Scientist: A tyrosine on a strand of the target offers the binder both its ring and its backbone. The target is an ArsR family transcriptional regulator from Thermococcus peptonophilus, and the binder is a nanobody.

Target sequence: MCNERQCKPPENAPPKWLRLRNFVRALRFQTRWLIIECIGEDSRSTNEIYDCLTKKGEQLTKSGLYYHLSELKNAGIIEVAGYIEDGAGAPEKLWKLKTKKIVINLVGEE

Starting nanobody: QVQLVESGGGLVQPGGSLRLSCAASGFTISYGNMGWYRQAPGKQRELVARFIGRDDTEYADSVKGRFTISGDNAKNTVYLQMNSLKPEDTAVYYCNALYRLSRANPKLYDYWGQGTQVTVSS

Backbone model:
Amino acid sequence: MCNERQCKPPENAPPKWLRLRNFVRALRFQTRWLIIECIGEDSRSTNEIYDCLTKKGEQLTKSGLYYHLSELKNAGIIEVAGYIEDGAGAPEKLWKLKTKKIVINLVGEE
Amino acid sequence: QVQLVESGGGLVQPGGSLRLSCAASGFTISYGNMGWYRQAPGKQRELVARFIGRDDTEYADSVKGRFTISGDNAKNTVYLQMNSLKPEDTAVYYCNALYRLSRANPKLYDYWGQGTQVTVSS
Repeated sequence: MCNERQCKPPENAPPKWLRLRNFVRALRFQTRWLIIECIGEDSRSTNEIYDCLTKKGEQLTKSGLYYHLSELKNAGIIEVAGYIEDGAGAPEKLWKLKTKKIVINLVGEE
Repeated sequence: QVQLVESGGGLVQPGGSLRLSCAASGFTISYGNMGWYRQAPGKQRELVARFIGRDDTEYADSVKGRFTISGDNAKNTVYLQMNSLKPEDTAVYYCNALYRLSRANPKLYDYWGQGTQVTVSS
């Protein structure tokens, strides 16, 4: 146990089973799979993802979408890919897939 | 039109320091995903350090603690501060930007500079 101000996290990379568990937790919601589909192999702004989800029949608030995007980012599945602007307003954050595959070898290479 | 120009390379002794610069035109660095890659002779180009949006950075494990990426929006320039240089850091260093041209096309395009040579030898 460590106290709040003196704690240093362990420096170890998580073991294979913990990495799998974290991916499963991030991807267990169908909405997050739909977000991945909406992003595809290129980039999408948050608004573009929202519109894509609406067309797919999802009923989600913008704050709900931000939460799902944050969870996918923290799991290492998506990342910020820059910003797009076309002169009208504040720059819009762009999202891309950080990985197209999750590969976990059950035996052998770690 | 996006253009990237690197400078600051050179010959340095092991343990020395260099600062690379990448002057960008055609977009501002606060809206780009910019970074530094390197390629040693006969090897694949590899990530050294990059911004991920405005707030996050990523470093290759081999350079963590020694190299620092930074930006200066007023000069539209990205820097790579390289400290404690080792012979294995010898490579051509390239600036890269990922940029989306328009709302009509979701594709991200890679833009690359010409590269600047860094040589670390005694």

How do they meet?

Colleague: Everything here about binding, structures and outcomes alike, is computed rather than measured. Numbering runs sequentially along each chain, with no antibody scheme. That tyrosine is the target's Y83, contacted by the binder's CDR1 and CDR2. CDR3 covers the target's I84 and L94 and reaches the loops around S43 and D86. Each round is compared with the reference, the best design so far.

Scientist: The first round combines S30W, I52R and L108T. In the reference, S30 grazes the target's Y83, I52 rests on its V80, and L108 lies against its S43 and K96. What happens?

Colleague: The variant underperforms in silico, with no reliable placement on the target. Losing two hydrophobic contacts may matter, but no single swap can be blamed.

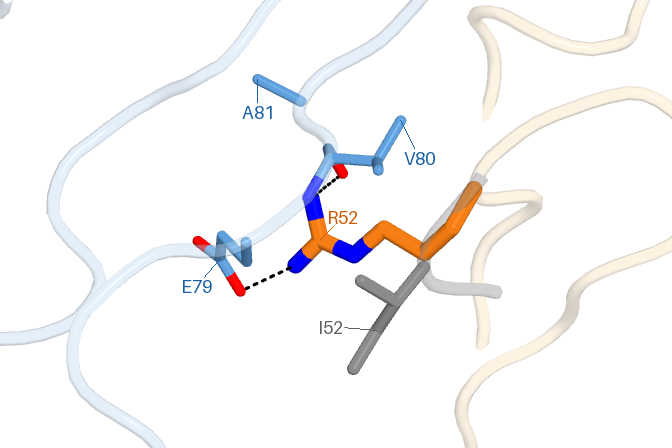
I52R beside target E79, V80 and A81, with the old side chain gray, the new one orange and the target's residues blue. Dashes in these pictures mark polar contacts in a single prediction; only those that persist from model to model count as bonds in the text.

Scientist: What about Y31S? The binder's Y31 makes a backbone-to-backbone hydrogen bond with target Y83 and nestles among Y83, E85 and P91.

Colleague: It underperforms the reference, and its pose is uncertain. Serine could make the same backbone bond, so the ring's packing is probably what is missed.

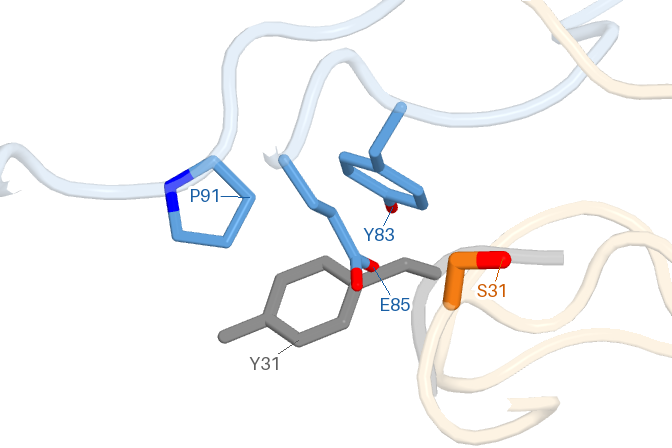
Y31S with target Y83, E85 and P91.

Scientist: The binder's N33 only brushes the target strand at V80, A81 and G82. How does N33G fare?

Colleague: This swap underperforms too, leaving no trustworthy contacts to read. Glycine removes a polar side chain and may loosen CDR1.

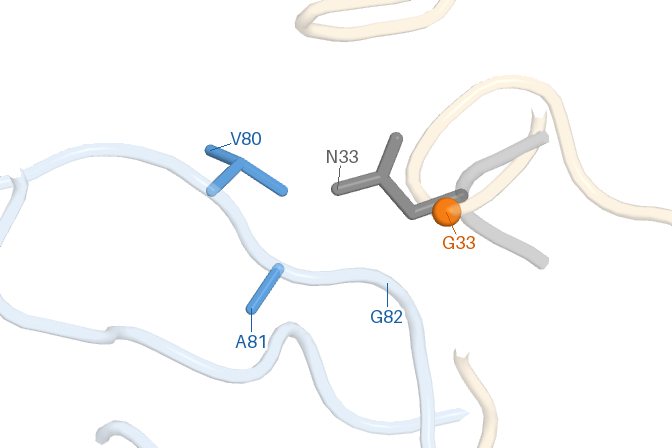
N33G, overlaid on the reference pose, with target V80, A81 and G82.

Scientist: And R100H? The arginine hydrogen-bonds to the target's S43, forms a salt bridge with E48 and lies across I84 and L94.

Colleague: It underperforms by a wide margin, without a dependable pose. Histidine is shorter and mostly neutral, so it probably cannot both cover the hydrophobic patch and pair with the acid.

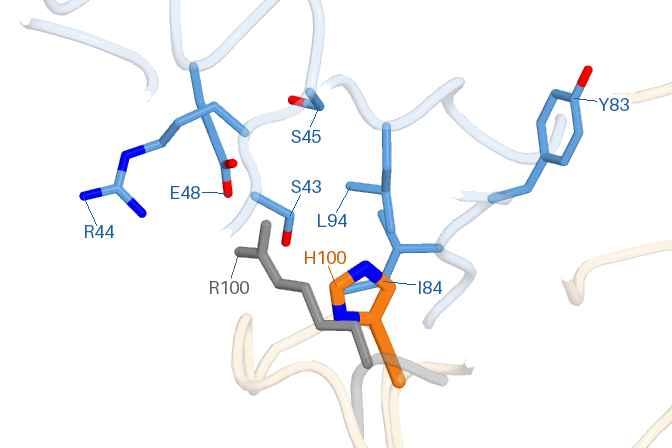
R100H, overlaid on the reference pose, with target S43, E48, I84 and L94.

Scientist: Suppose R100K comes with G53L and D56T. The binder's G53 skims target V80 and Y83, and its D56 forms a salt bridge with target K73.

Colleague: That set greatly underperforms in silico, and no clear complex emerges. Lysine keeps the charge but lacks arginine's branched hydrogen-bonding tip. The removed acid or crowding at position 53 could equally be responsible.

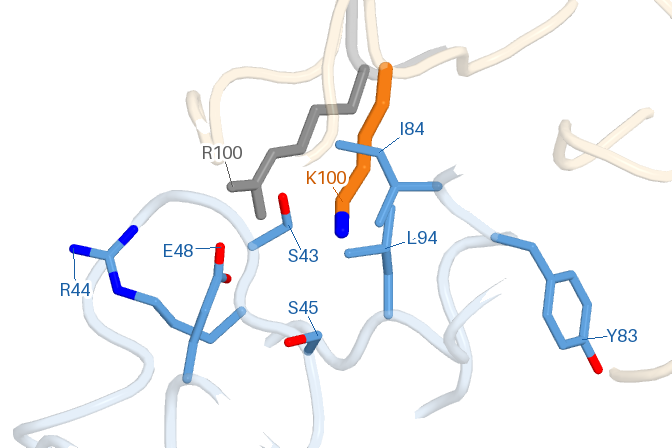
R100K, overlaid on the reference pose, with target S43, E48, I84 and L94.

Scientist: Next come Y31R, D56G and R100G, replacing the partners of the target's Y83, K73 and E48, respectively.

Colleague: The design underperforms heavily and cannot be placed with confidence. It gives up an aromatic ring and two salt-bridging side chains, which plausibly weakens the predicted hold of all three CDRs.

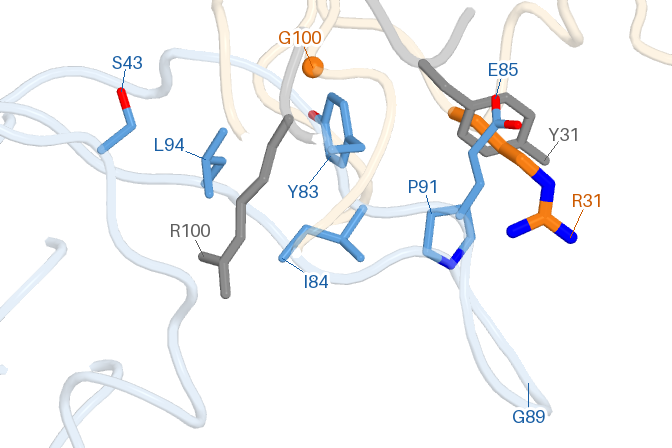
R100G and Y31R with target S43, Y83, I84, E85, P91 and L94.

Scientist: What of R50P, D56E and R103L? R50 pairs with target E79 and D56 with target K73, while R103 leans on target I84 and forms salt bridges with D86 and E92.

Colleague: Together they underperform by a large margin, with the pose unresolved. Three target acids lose their partners, and proline may distort the binder's strand, though these effects cannot be separated.

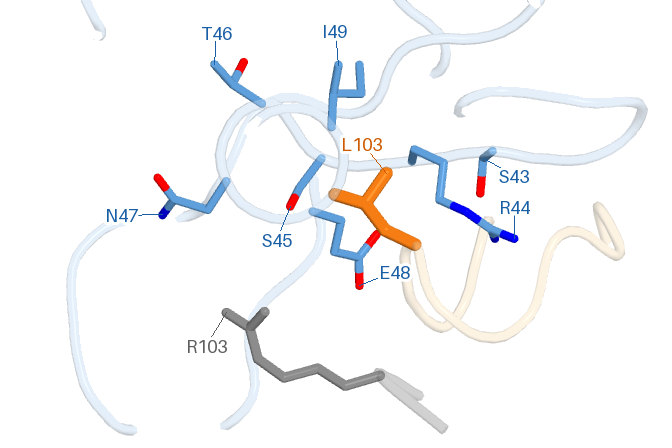
R103L, overlaid on the reference pose, with target residues S43 through I49.

Scientist: The binder's R54 lies against target Y83. What does R54N do alone?

Colleague: It strongly underperforms in silico and yields no credible pose. Asparagine may be too short to lie along the tyrosine as arginine can.

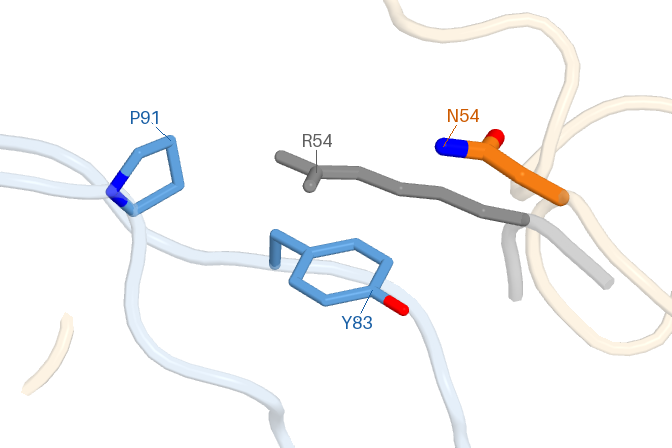
R54N, overlaid on the reference pose, with target Y83 and P91.

Scientist: And R54H, which offers that same target tyrosine a ring?

Colleague: Histidine also underperforms greatly, again with uncertain placement. The two rounds suggest that arginine's length, its charge or both matter here.

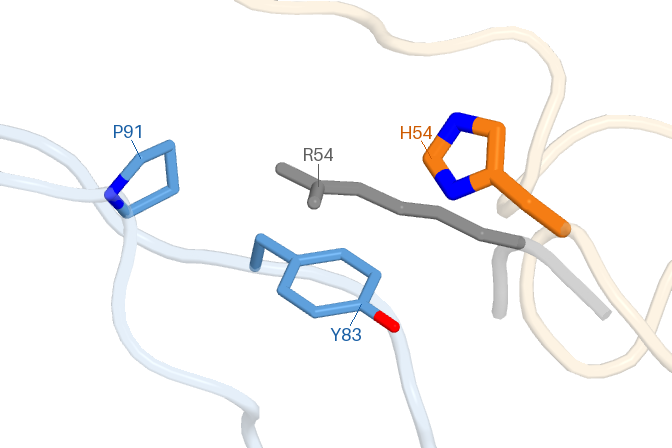
R54H, overlaid on the reference pose, with target Y83 and P91.

Scientist: In CDR3, P106 sits against the target's D42 and R44, and its backbone hydrogen-bonds to S43. How does P106Y do?

Colleague: It outperforms the reference in silico and takes its place. Y106 keeps those contacts and also reaches target E48, so the larger side chain probably covers more of the site. Elsewhere, binder T28 gains a hydrogen bond to target E85, and binder N33 gains one to the backbone of target A81. The binder's R100 loses its bond to the backbone of target S43.

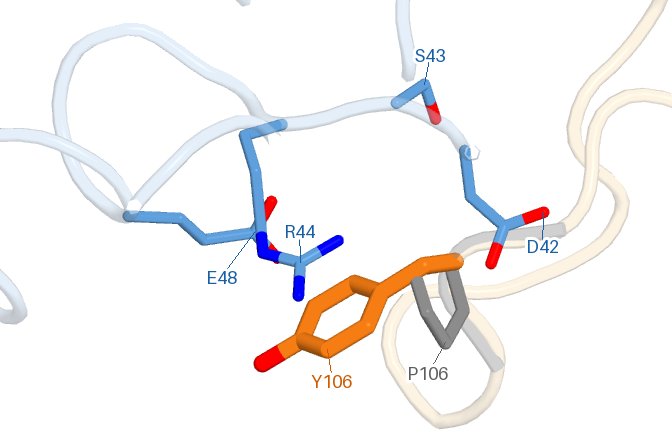
P106Y with target D42, S43, R44 and E48.

Scientist: Now take G32A, Y99I and Y106R. G32 has no lasting target contact, Y99 grazes target E85, and Y106 sits as you describe.

Colleague: The trio outperforms in silico, and all three swaps enter the reference. R106 keeps the backbone bonds to target S43 and adds hydrogen bonds to the backbones of I39 and S43. These may offset its closeness to the target's positive R44 and the lost packing against D42 and E48. Binder E58 also sits near the like-charged target E79. Neither A32 nor I99 makes steady contact, but either could affect loop shape, so the credit stays with the set.

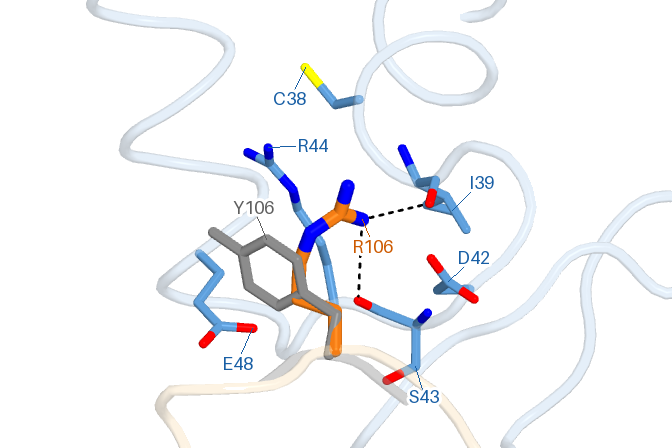
Y106R with target I39, D42, S43, R44 and E48.

Scientist: How about N33H, I52M and R100L? N33 now bonds to the backbone of target A81, I52 touches target V80, and R100 still engages target S43, E48, I84 and L94.

Colleague: This round underperforms severely, with no convincing pose. Leucine offers hydrophobic surface but neither a salt bridge nor a side-chain hydrogen bond. That is one plausible cause, and disturbed packing along the target strand is another.

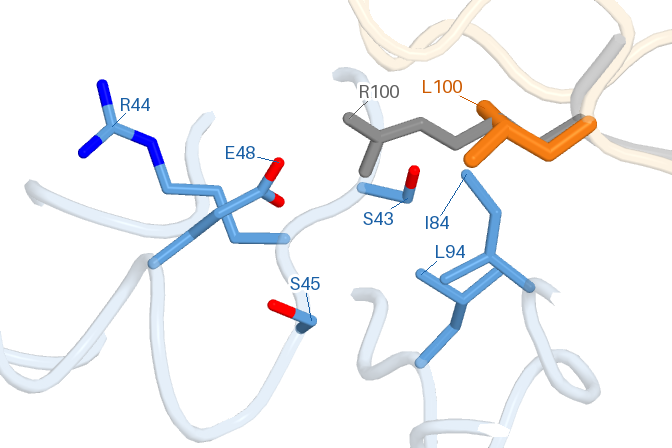
R100L, overlaid on the reference pose, with target S43, E48, I84 and L94.

Scientist: L98F, S102Y and K107D all fall in CDR3. L98 rests against target K96, while S102 and K107 lightly touch target I84 and D42, respectively.

Colleague: The combination underperforms by a long way, and its docking is unclear. Two added rings might crowd the loop, or the new aspartate might be repelled by the target's D42.

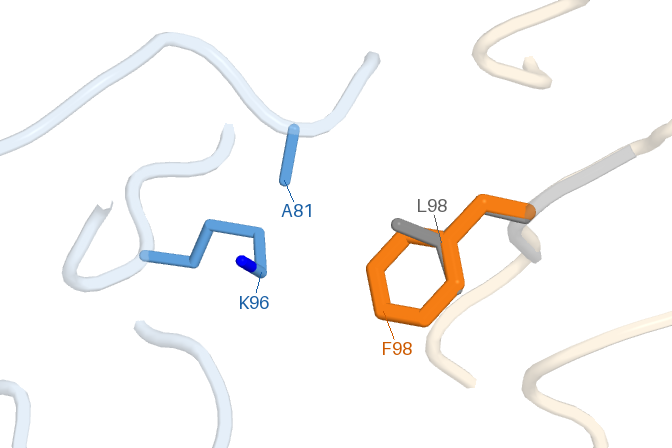
L98F, overlaid on the reference pose, with target A81 and K96.

Scientist: The binder's I29 makes no persistent contact with the target. What follows from I29G?

Colleague: It greatly underperforms in silico, with no reliable pose. Target contacts don't explain this. The isoleucine may support CDR1 from within.

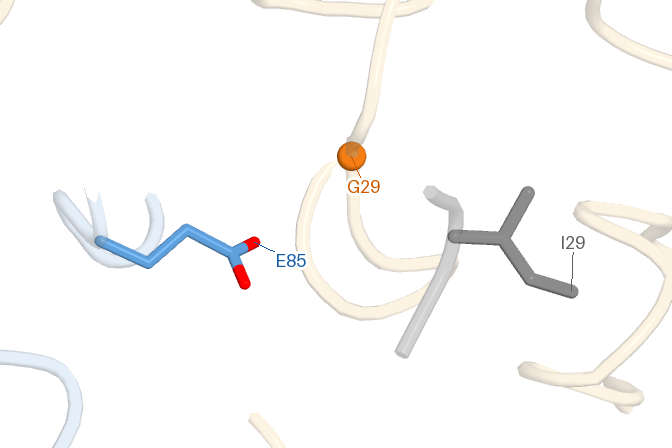
I29G, overlaid on the reference pose, with target E85.

Scientist: And L108F? The leucine now fits among the target's S43, A81 and K96.

Colleague: Phenylalanine underperforms by a wide margin, leaving the complex ill-defined. Both side chains are hydrophobic, so the ring's size or rigid shape is the likelier problem.

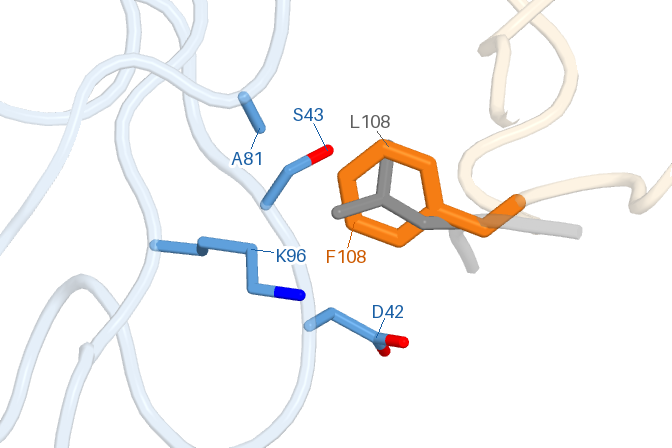
L108F with target D42, S43, A81 and K96.

Scientist: Consider R54V, R100Q and L108H. R54 only brushes target Y83 in this reference, R100 holds its salt bridge to target E48, and L108 has the same neighbours.

Colleague: That variant underperforms heavily, and its placement is doubtful. Glutamine cannot keep the salt bridge, but all three positions have proved sensitive to single swaps, so any could contribute.

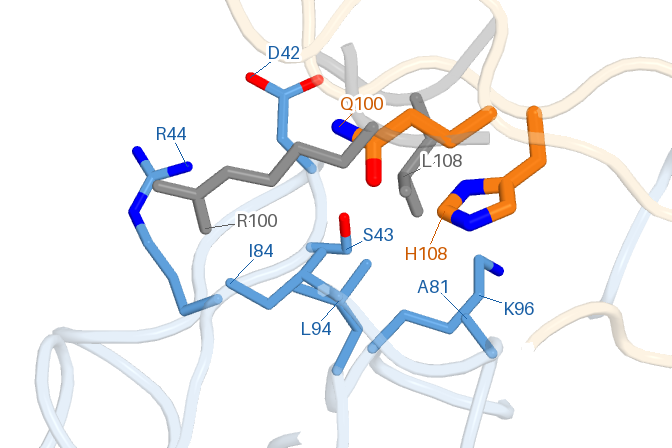
R100Q and L108H with target S43, A81, I84, L94 and K96.

Scientist: What about K107E alone? That lysine makes only glancing contact with target D42.

Colleague: It strongly underperforms in silico, without a settled pose. Repulsion from the target's D42 is a reasonable inference, and would also fit the round containing K107D.

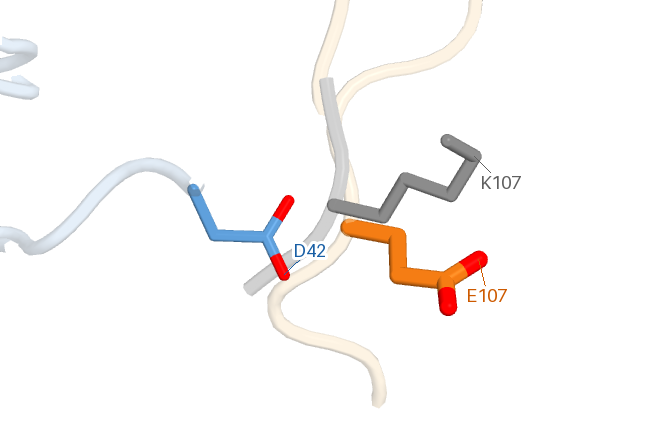
K107E with target D42.

Scientist: In CDR2, T57 has no steady contact with the target. How does T57I fare?

Colleague: It outperforms by a large margin in silico and becomes the reference. I57 makes no steady contact either, but other contacts shift. Binder N33 now hydrogen-bonds to the backbones of target V80 and G82 instead of A81. Binder I52 moves from target V80 to E79, and binder E58 no longer sits close to that acid. Isoleucine may stabilize the binder's strand and adjust how it sits, though the contacts do not establish that.

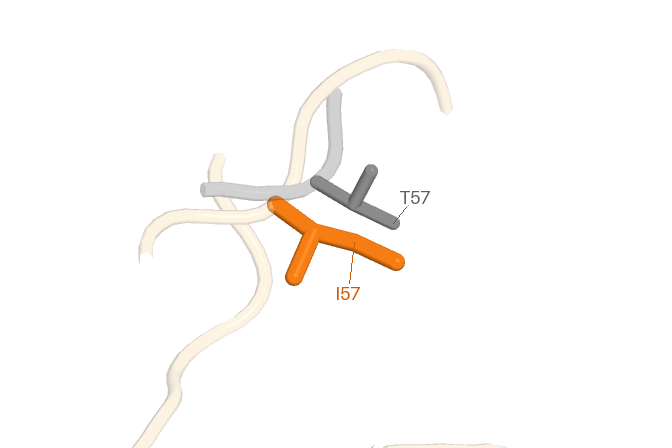
T57I, with no target residue close enough to be drawn.

Scientist: Which design is best overall?

Colleague: The one carrying G32A, T57I, Y99I and P106R, the last reached by way of tyrosine. It far outperforms the start in silico, and its interface is predicted with confidence.

Final nanobody: QVQLVESGGGLVQPGGSLRLSCAASGFTISYANMGWYRQAPGKQRELVARFIGRDDIEYADSVKGRFTISGDNAKNTVYLQMNSLKPEDTAVYYCNALIRLSRANRKLYDYWGQGTQVTVSS

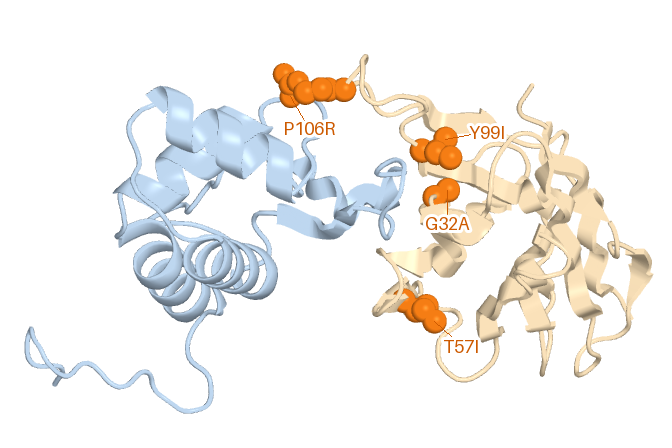
The final complex, with the target pale blue, the binder pale orange and side chains that differ from the start as orange spheres.

Scientist: So what does this target want from a binder?

Colleague: Along the target's strand, the predictions favor the binder's aromatic Y31 and long R54 around target Y83, with a small polar N33 bonding to the strand's backbone. In CDR3 they favor R100, which combines packing over target I84 and L94 with a salt bridge to E48. Position 106 hydrogen-bonds to target S43 through its backbone and accepts a long side chain, arginine in the best design. Leucines at binder positions 98 and 108 cover target K96.

The best design also pairs binder R50 with target E79, D56 with target K73, and R103 with target D86 and E92, although none of those is swapped alone.

The predictions argue against shortening the binder's Y31, R54 or R100, and against glycine at 29 or 33, an acid at 107 or a ring at 108. They also favor isoleucine at 29 and 57, where a side chain with no steady target contact may still help position the residues that carry the interface.